The target was the vesicle trafficking protein SEC22-like protein B, possibly a single domain of it: MLLLTMIARVADGLPLAASIQEDEQAFRDLQKYQSQAKQLFRKLNEQSPTRCTLEADTMSFHYIIEQGVCYLVLSEANFPKKLAFAFLEDLHSEFDEHRLFYFGYFSPPSVLHF

The starting antibody Fv, numbered sequentially along each chain: VH: QVQLVQSGAEVKKPGASVKVSCKASGYISTEVAFHWVRQAPGQGLEYMGWIDLDDGYANYAQKFQGRVTMTRDTSISTVYMEVRRLRSDDTAVYYCATVANLEAVWGQGTLVTVSS VL: DIVMTQSPSSLSASVGDRVTITCRASQNIFKRLHWYQHEPGKAPKLLIYAASKLQGGVTSRFSGSGSGTDFTLTISTLQPEDFATYYCLQDFKSPYTFGGGTKVDIK

Structure prediction before any mutation:
């Protein structure tokens, strides 16, 4: 299950978009993982892998980097890796075509929900 | 509709500090960043940096590192930008900006005049 | 820093003219180039984002093209409300940098 999706600029970790749960699905753990993802974005650089999986307790972060933008998803650790990366490639295509505002960022939650 | 309302114009002496506020009216996600841009008289636009409204992390353009501090108060949807040790070449209109509903939204600008 | 070289720095034109403004980046920024219109006393207005995409609510007289390092803003038929200063902005790499501006004046 994909629980969180975030998009950020690699150069400085600027948040560009996030999956927003409009209801009360803001778990205490979800806020922890959002904070961890932001810390990750702020550490990325030119030498970072362009595809990566990072384990975090019972969850996994998966991300891709394309043209200076990082696309990240949080999943349960047993979620199929191939499916997570397929989702990220689709997200990159959709973001690149439709939402290229970079003076700030925006949240396209309707595109990112499952 | 989101509007950004900035604090009023200020006149300062060299060596002083100025703190400009930028308040969002209307709904704004705490996952947005706020940007600061300035324009000196007769000059082009100059990017200063951004602040994350959610956790207060700020990234500064190198020119402003060490003299500029950005802060926020999420309870009132407000960000602040402070310039210390003001010089005459800090005289400018200072703008805040963000993205809301897929649109760039800018504050009205705050004139800061630094004169002896 | 990525240097954005904008030309011309100013131009004079008549209503109805076709106006072309160029912006060159010091390194590849792909399509991370945006065009702003700025009138004195007003906030900057986004016209074109991602090199060629028209911002909602902006007249189709404005168009943008280019990728990589060379970018162009075109006003097909200049109108009285188009006399302003135009800036390109790159947001590919921190810090964001604006071009020096192109002032479009009435002839």
């Amino acid at each position: 299950m994909l629980l969180l999706t975030m998009i950020a600029r690699v150069a400085d970790g600027l948040p560009l978009a996030a999956s927003i749960q409009e209801d009360e699905q803001a778990f205490r753990d979800l806020q922890k993982y959002q904070s961890q993802a932001k810390q990750l974005f702020r550490k990325l650089n030119e030498q970072s892998p362009t595809r990566c999986t990072l384990e975090a307790d019972t969850m996994s972060f998966h991300y891709i980097i394309e043209q200076g933008v990082c696309y990240l998803v949080l999943s349960e650790a047993n979620f199929p890796k191939k499916l997570a990366f397929a989702f990220l490639e689709d997200l990159h295509s959709e973001f690149d075509e439709h939402r290229l505002f970079y003076f700030g960022y925006f949240s396209p939650p309707s595109v990112l929900h499952f | 509709q989101v509007q950004l309302v900035q604090s009023g114009a200020e006149v300062k002496k060299p060596g002083a500090s100025v703190k400009v506020s930028c308040k969002a009216s209307g709904y704004i996600s705490t996952e947005v960043a706020f940007h600061w841009v300035r324009q000196a008289p007769g000059q082009g636009l100059e990017y200063m940096g951004w602040i994350d409204l959610d956790d207060g992390y700020a990234n500064y353009a190198q020119k402003f590192q060490g003299r500029v501090t950005m802060t926020r108060d999420t309870s009132i949807s407000t960000v602040y930008m402070e310039v210390r040790r003001l010089r005459s070449d800090d005289t400018a209109v200072y703008y805040c900006a963000t993205v809301a509903n897929l649109e760039a939204v800018w504050g009205q600008g705050t004139l800061v005049t630094v004169s002896s | 820093d990525i240097v954005m070289t904008q030309s011309p720095s100013s131009l004079s034109a008549s209503v109805g003219d076709r106006v072309t403004i160029t912006c060159r980046a010091s390194q590849n920024i792909f399509k991370r180039l945006h065009w702003y219109q700025h009138e004195p006393g007003k906030a900057p207005k986004l016209l074109i984002y991602a090199a060629s995409k028209l911002q909602g609510g902006v007249t189709s007289r404005f168009s943008g093209s280019g990728s990589g390092t060379d970018f162009t803003l075109t006003i097909s038929t200049l109108q009285p409300e188009d006399f302003a200063t135009y800036y390109c902005l790159q947001d590919f790499k921190s810090p964001y940098t604006f071009g020096g501006g192109t002032k479009v004046d009435i002839k």

All structures and binding outcomes described here were computational predictions, and none was measured.

## Design 1: VH Tyr57Glu

VH Tyr57Glu was predicted to be strongly deleterious relative to the starting design. In CDR-H2, the tyrosine had rested against target Arg42, whereas the mutant could not be placed reliably on the target. Glutamate might seem a natural partner for arginine, but the result suggested that a broad ring to lie against mattered more than another negative charge.

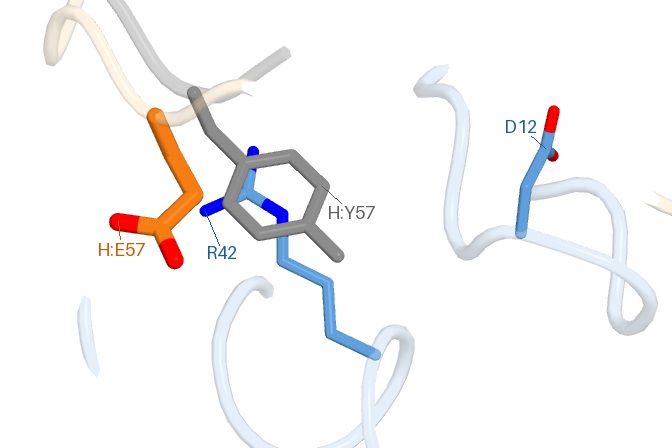
VH Tyr57Glu, with the old side chain in gray, the new one in orange, and target Asp12 and Arg42 in blue. Throughout, dashed lines are the polar contacts of just the one model drawn; the text follows the consensus of the predictions, so the two can differ.

## Design 2: VH Asp52Asn

VH Asp52Asn scored far below the running best, still the starting design. This CDR-H2 aspartate had formed salt bridges with Lys38 and Arg42 on a target helix, and its replacement left no dependable model of the complex. Because asparagine is nearly the same size but neutral, lost charge was the likely cause.

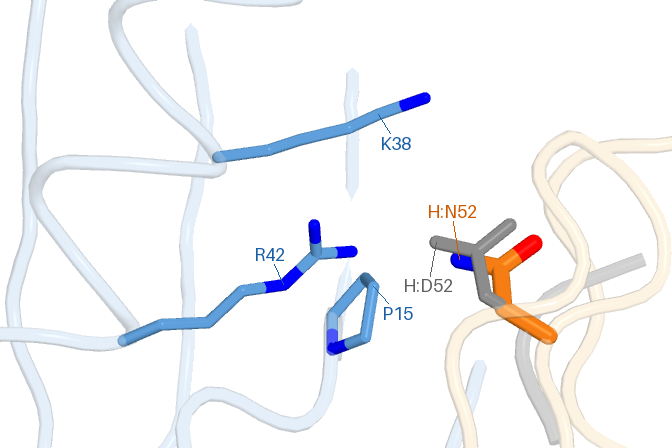
VH Asp52Asn beside target Pro15, Lys38 and Arg42.

## Design 3: VH Asp55Glu

VH Asp55Glu was heavily disfavored by the calculation. Also in CDR-H2, the aspartate had paired with target Arg42; with glutamate, the binding mode became uncertain. The charge was preserved and the side chain was only one methylene longer, so this salt bridge probably depended on reach and geometry.

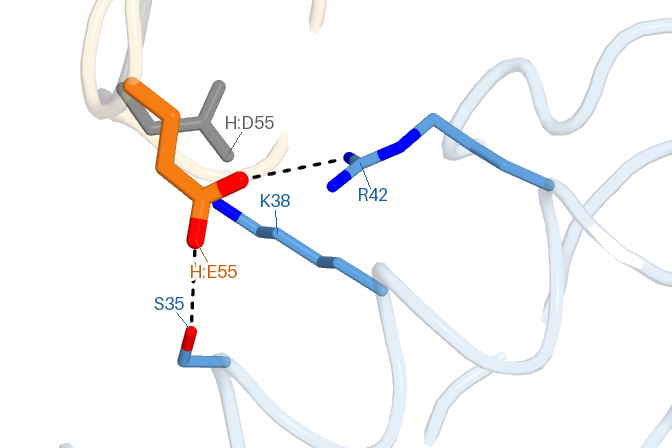
VH Asp55Glu with target Ser35, Lys38 and Arg42.

## Design 4: VH Asp52His

The VH Asp52His mutant was predicted to bind far worse than the running best. No trustworthy arrangement replaced the one that had bridged target Lys38 and Arg42. Histidine is bulkier than aspartate and, like asparagine, lacks its negative charge, which again pointed to a need for the carboxylate.

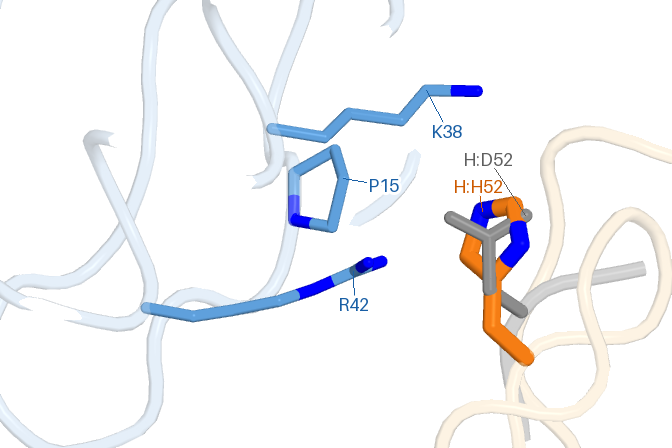
VH Asp52His near target Pro15, Lys38 and Arg42.

## Design 5: VH Asp55Tyr

VH Asp55Tyr scored far below the running best. It removed the acid that had paired with target Arg42, and the complex could no longer be modelled with confidence. Although tyrosine suited that same arginine from VH position 57, it apparently could not stand in for a compact acid here.

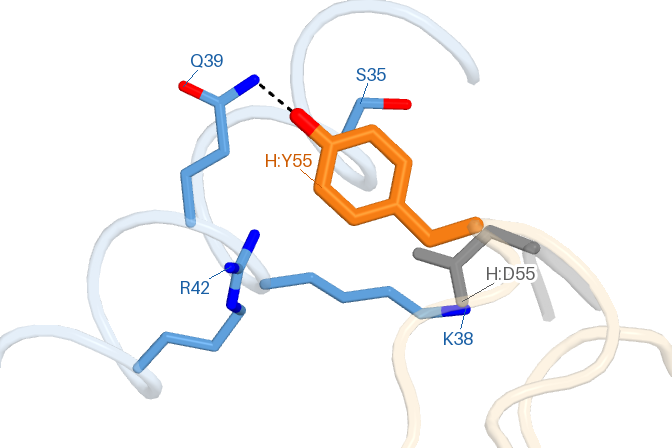
VH Asp55Tyr with target Ser35, Lys38, Gln39 and Arg42.

## Design 6: VH Asp55Gln/VL Ser94Asp

VH Asp55Gln/VL Ser94Asp was predicted to be highly deleterious, and its placement on the target was unresolved. Glutamine removed the charge facing target Arg42. In CDR-L3, the serine had lain against target Asp12, where an aspartate could have introduced repulsion. Neither mutation was tried alone, although the earlier results at VH position 55 made the glutamine a plausible culprit.

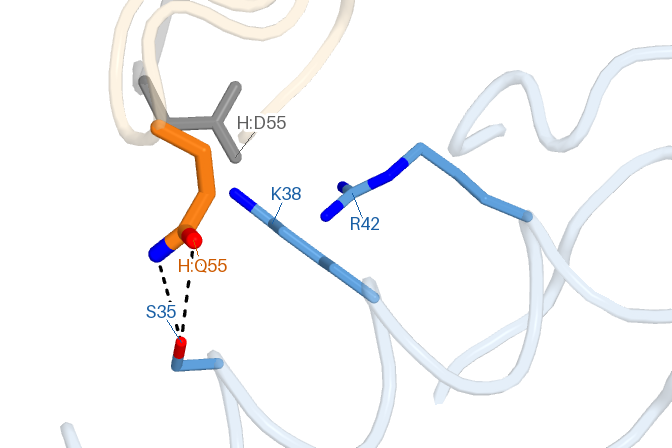
VH Asp55Gln beside target Ser35, Lys38 and Arg42.

## Design 7: VL Phe30Ile/Phe92Tyr

VL Phe30Ile/Phe92Tyr was predicted to be neutral and was not kept. In CDR-L1, isoleucine leaned on target Gln67 as phenylalanine had, suggesting that a ring was unnecessary. In CDR-L3, VL Phe92 had only grazed target Arg9, Ala11, Gln67 and Gly68, and tyrosine made no lasting contact, so little seemed to be lost.

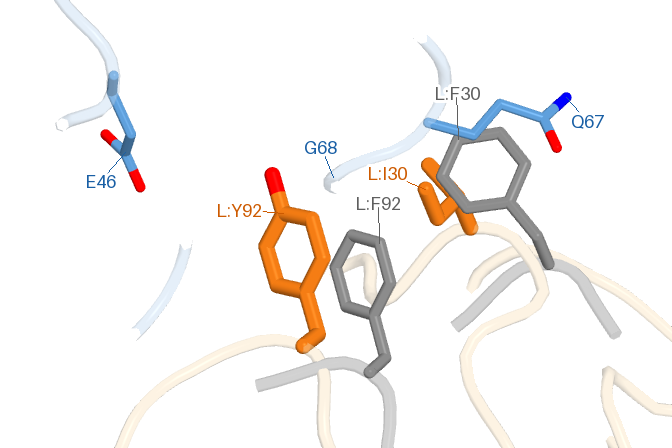
VL Phe30Ile/Phe92Tyr with target Glu46, Gln67 and Gly68.

## Design 8: VH Asp52Ile/Leu102Gly

The calculation strongly disfavored VH Asp52Ile/Leu102Gly and produced no reliable complex. Isoleucine could not form the salt bridges to target Lys38 and Arg42, while glycine removed a CDR-H3 side chain that had nestled against target Arg99 and Phe106. Given the earlier designs, losing VH Asp52 could have explained the drop, leaving the glycine's effect unknown.

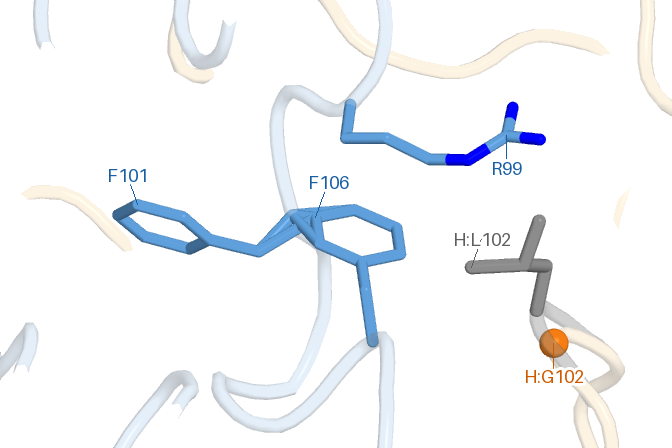
VH Leu102Gly near target Arg99, Phe101 and Phe106.

## Design 9: VH Val99Gly/VL Ala50Trp

VH Val99Gly/VL Ala50Trp was predicted to be beneficial and became the running best. The CDR-H3 valine had packed against target Tyr105, whereas glycine only brushed it and target Phe103. The CDR-L2 alanine had made no steady contact, but tryptophan reached target Phe95.

Elsewhere, VH His35 and VL Tyr49 gained hydrogen bonds to the target backbone at Phe103 and Arg99, respectively. VL Leu89 met target Tyr102, and VL Ser94 left target Asp12. Glycine may have made room for the target's aromatic loop while tryptophan added packing surface, but their contributions could not be separated.

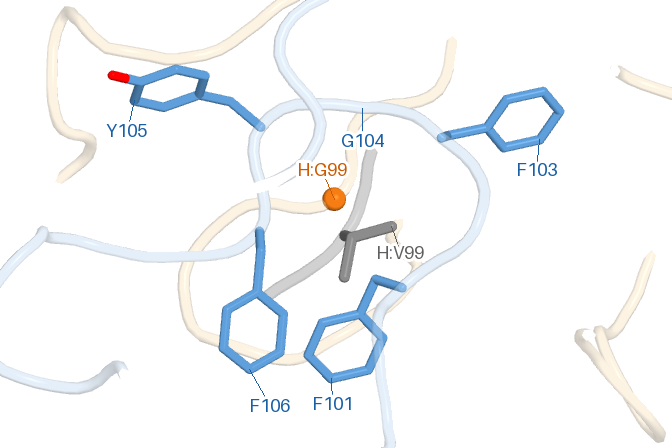
VH Val99Gly with target Phe101, Phe103, Gly104, Tyr105 and Phe106.

## Design 10: VH Asp54Ser

VH Asp54Ser scored about level with the new running best and was not retained. A CDR-H2 salt bridge to target Lys38 dwindled to a glancing contact. The binder also shifted: VH His35 and VH Trp106 exchanged target Phe103 for Phe106, and VH Tyr47 met target Tyr105. Either this aspartate mattered less than its acidic neighbors, or the new packing compensated.

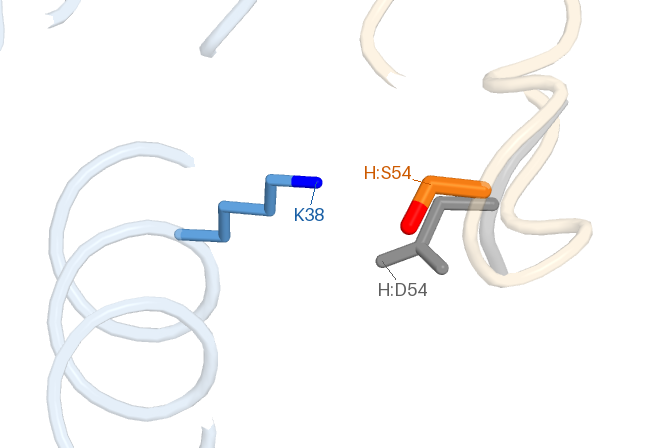
VH Asp54Ser beside target Lys38.

## Design 11: VH Glu31Asn

VH Glu31Asn was predicted to be neutral, so the running best stood. The CDR-H1 glutamate had lain against target Tyr105, whereas asparagine hydrogen-bonded to target Lys38. Meanwhile, VL His34 lost its contact with target Tyr102, and VL Tyr49 released target Arg99. The gain and losses may have cancelled.

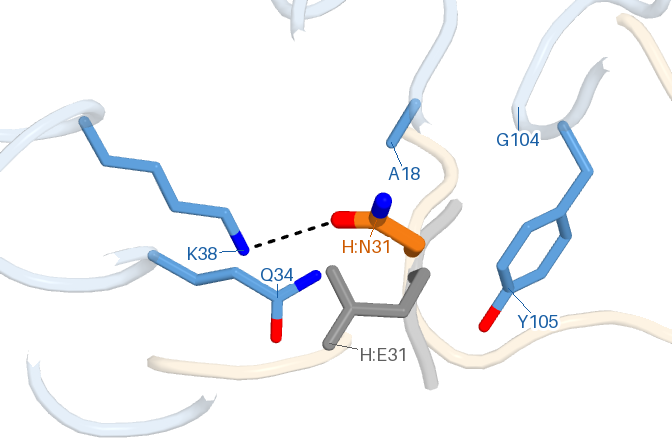
VH Glu31Asn with target Gln34, Lys38 and Tyr105.

## Design 12: VH Tyr57Gln

With VH Tyr57Gln, the antibody was predicted to bind far worse. The ring that had covered target Arg42 was gone, and no convincing binding mode emerged. Since neutral glutamine and charged glutamate were both strongly disfavored here, the missing aromatic surface was the simplest shared explanation.

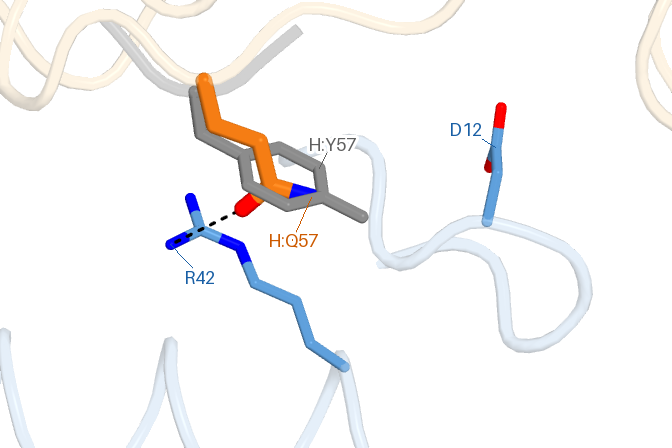
VH Tyr57Gln near target Asp12 and Arg42.

## Design 13: VL Tyr96Ile

VL Tyr96Ile scored above the running best and was carried forward. The CDR-L3 tyrosine had both packed against and hydrogen-bonded to target Arg9 and Asp12, which isoleucine scarcely reached. However, the binder repositioned: VL Arg32 hydrogen-bonded to the backbone of target Gly68, and VL Phe92 settled against target Gln67 and Gly68, while VL Leu89 lost target Tyr102. The local losses did not explain the improvement; the smaller side chain perhaps allowed a better overall fit.

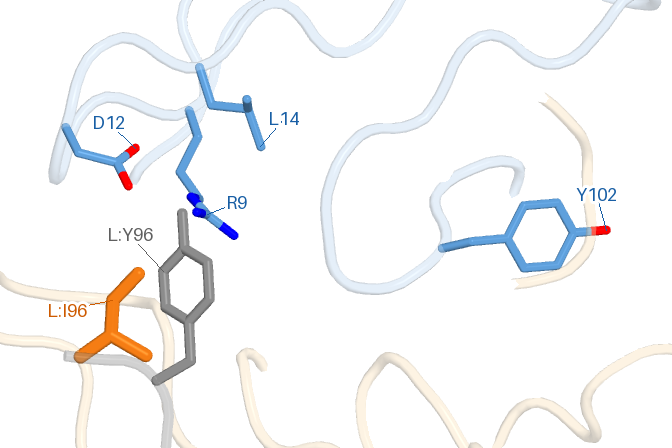
VL Tyr96Ile with target Arg9, Asp12, Leu14 and Tyr102.

## Design 14: VH Val32Glu/VL Phe30Leu

VH Val32Glu/VL Phe30Leu was neither favored nor disfavored by the calculation and was set aside. The CDR-H1 valine had only skimmed target Tyr105, and glutamate found a hydrogen bond to the backbone of target Ser107. Leucine preserved the phenylalanine's contact with target Gln67. As the binder shifted, VH Trp50 gained target Pro15 and VL Phe92 lost target Gln67, apparently an even trade.

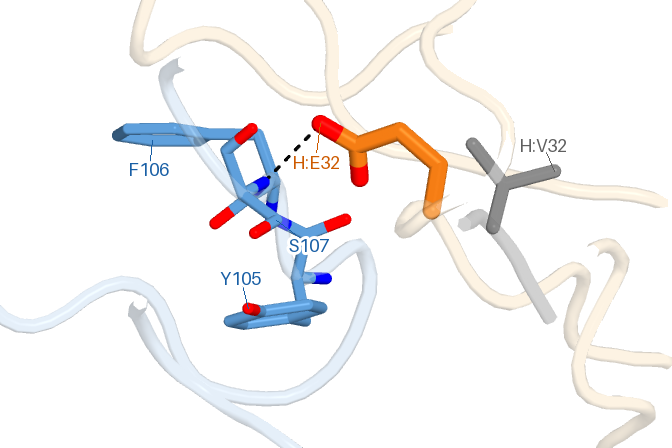
VH Val32Glu beside target Tyr105, Phe106 and Ser107.

## Design 15: VH Trp50Phe/VL His34Gly

VH Trp50Phe/VL His34Gly was predicted to bind about as well as the running best and was not adopted. In CDR-H2, phenylalanine still packed against target Asp12 and Leu14, but lacked tryptophan's hydrogen bond to that aspartate and its contact with target Gly13. VL position 34 had no persistent target contact before or after.

VH Asn59 picked up target Asp12, VL Trp50 regained target Phe95, and VL Arg32 traded its hydrogen bond to target Gly68 for packing against target Val69. These adjustments may have offset the smaller ring.

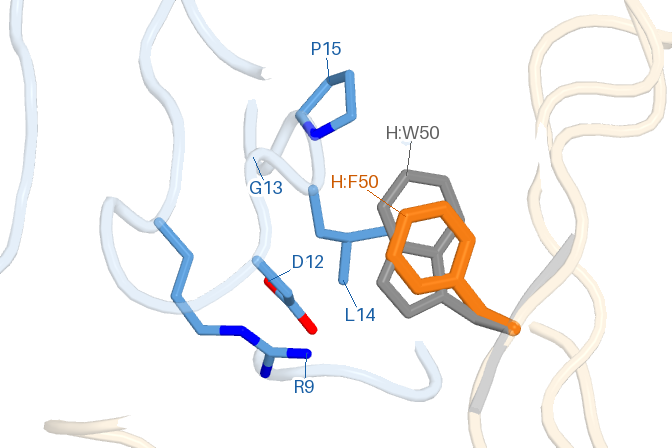
VH Trp50Phe with target Arg9, Asp12, Gly13, Leu14 and Pro15.

## The overall best design

Design 13, carrying VH Val99Gly/VL Ala50Trp/VL Tyr96Ile, was the overall best, scoring far above the start with a confidently predicted interface: VH: QVQLVQSGAEVKKPGASVKVSCKASGYISTEVAFHWVRQAPGQGLEYMGWIDLDDGYANYAQKFQGRVTMTRDTSISTVYMEVRRLRSDDTAVYYCATGANLEAVWGQGTLVTVSS VL: DIVMTQSPSSLSASVGDRVTITCRASQNIFKRLHWYQHEPGKAPKLLIYWASKLQGGVTSRFSGSGSGTDFTLTISTLQPEDFATYYCLQDFKSPITFGGGTKVDIK

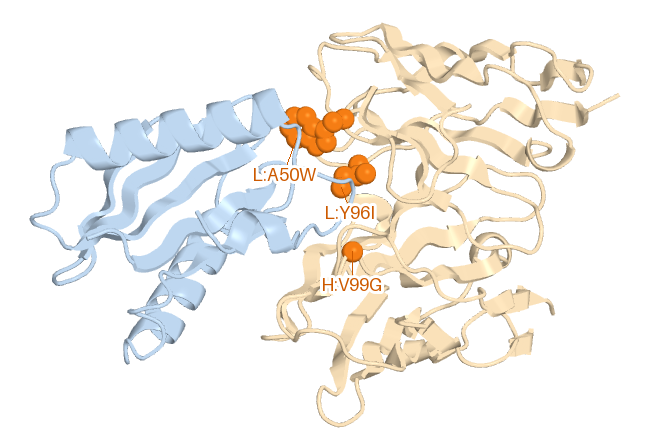
The whole final complex, with the target in pale blue, the binder in pale orange and the side chains changed from the start as orange spheres.

## What the predictions favored

The clearest preference lay in CDR-H2, opposite target Lys38 and Arg42: short acids at VH positions 52 and 55, and an aromatic ring at VH position 57. VH Glu31 and VH Asp54 also paired with target Lys38 in the final model, but each had tolerated a neutral polar replacement in an earlier running best.

The target's aromatic loop was met largely by rings and hydrophobic side chains. VL Trp50 lay against target Phe101, VL Tyr49 against target Tyr102, VL Tyr36, Leu46 and Leu89 against target Phe103, and VH His35 against target Tyr105. Elsewhere, VL Asp91 and Lys93 formed salt bridges with target Arg9 and Glu46, respectively. Most of these positions were never varied, so their importance was inferred from the model alone.

The predictions favored glycine at VH position 99 together with tryptophan at VL position 50, and isoleucine over tyrosine at VL position 96, even at the cost of direct contacts. In paired mutations, they accepted a smaller aromatic at VH position 50 and aliphatic side chains at VL position 30. Above all, they argued against replacing VH Asp52, Asp55 or Tyr57, even by changes as modest as neutralizing the first aspartate or lengthening the second.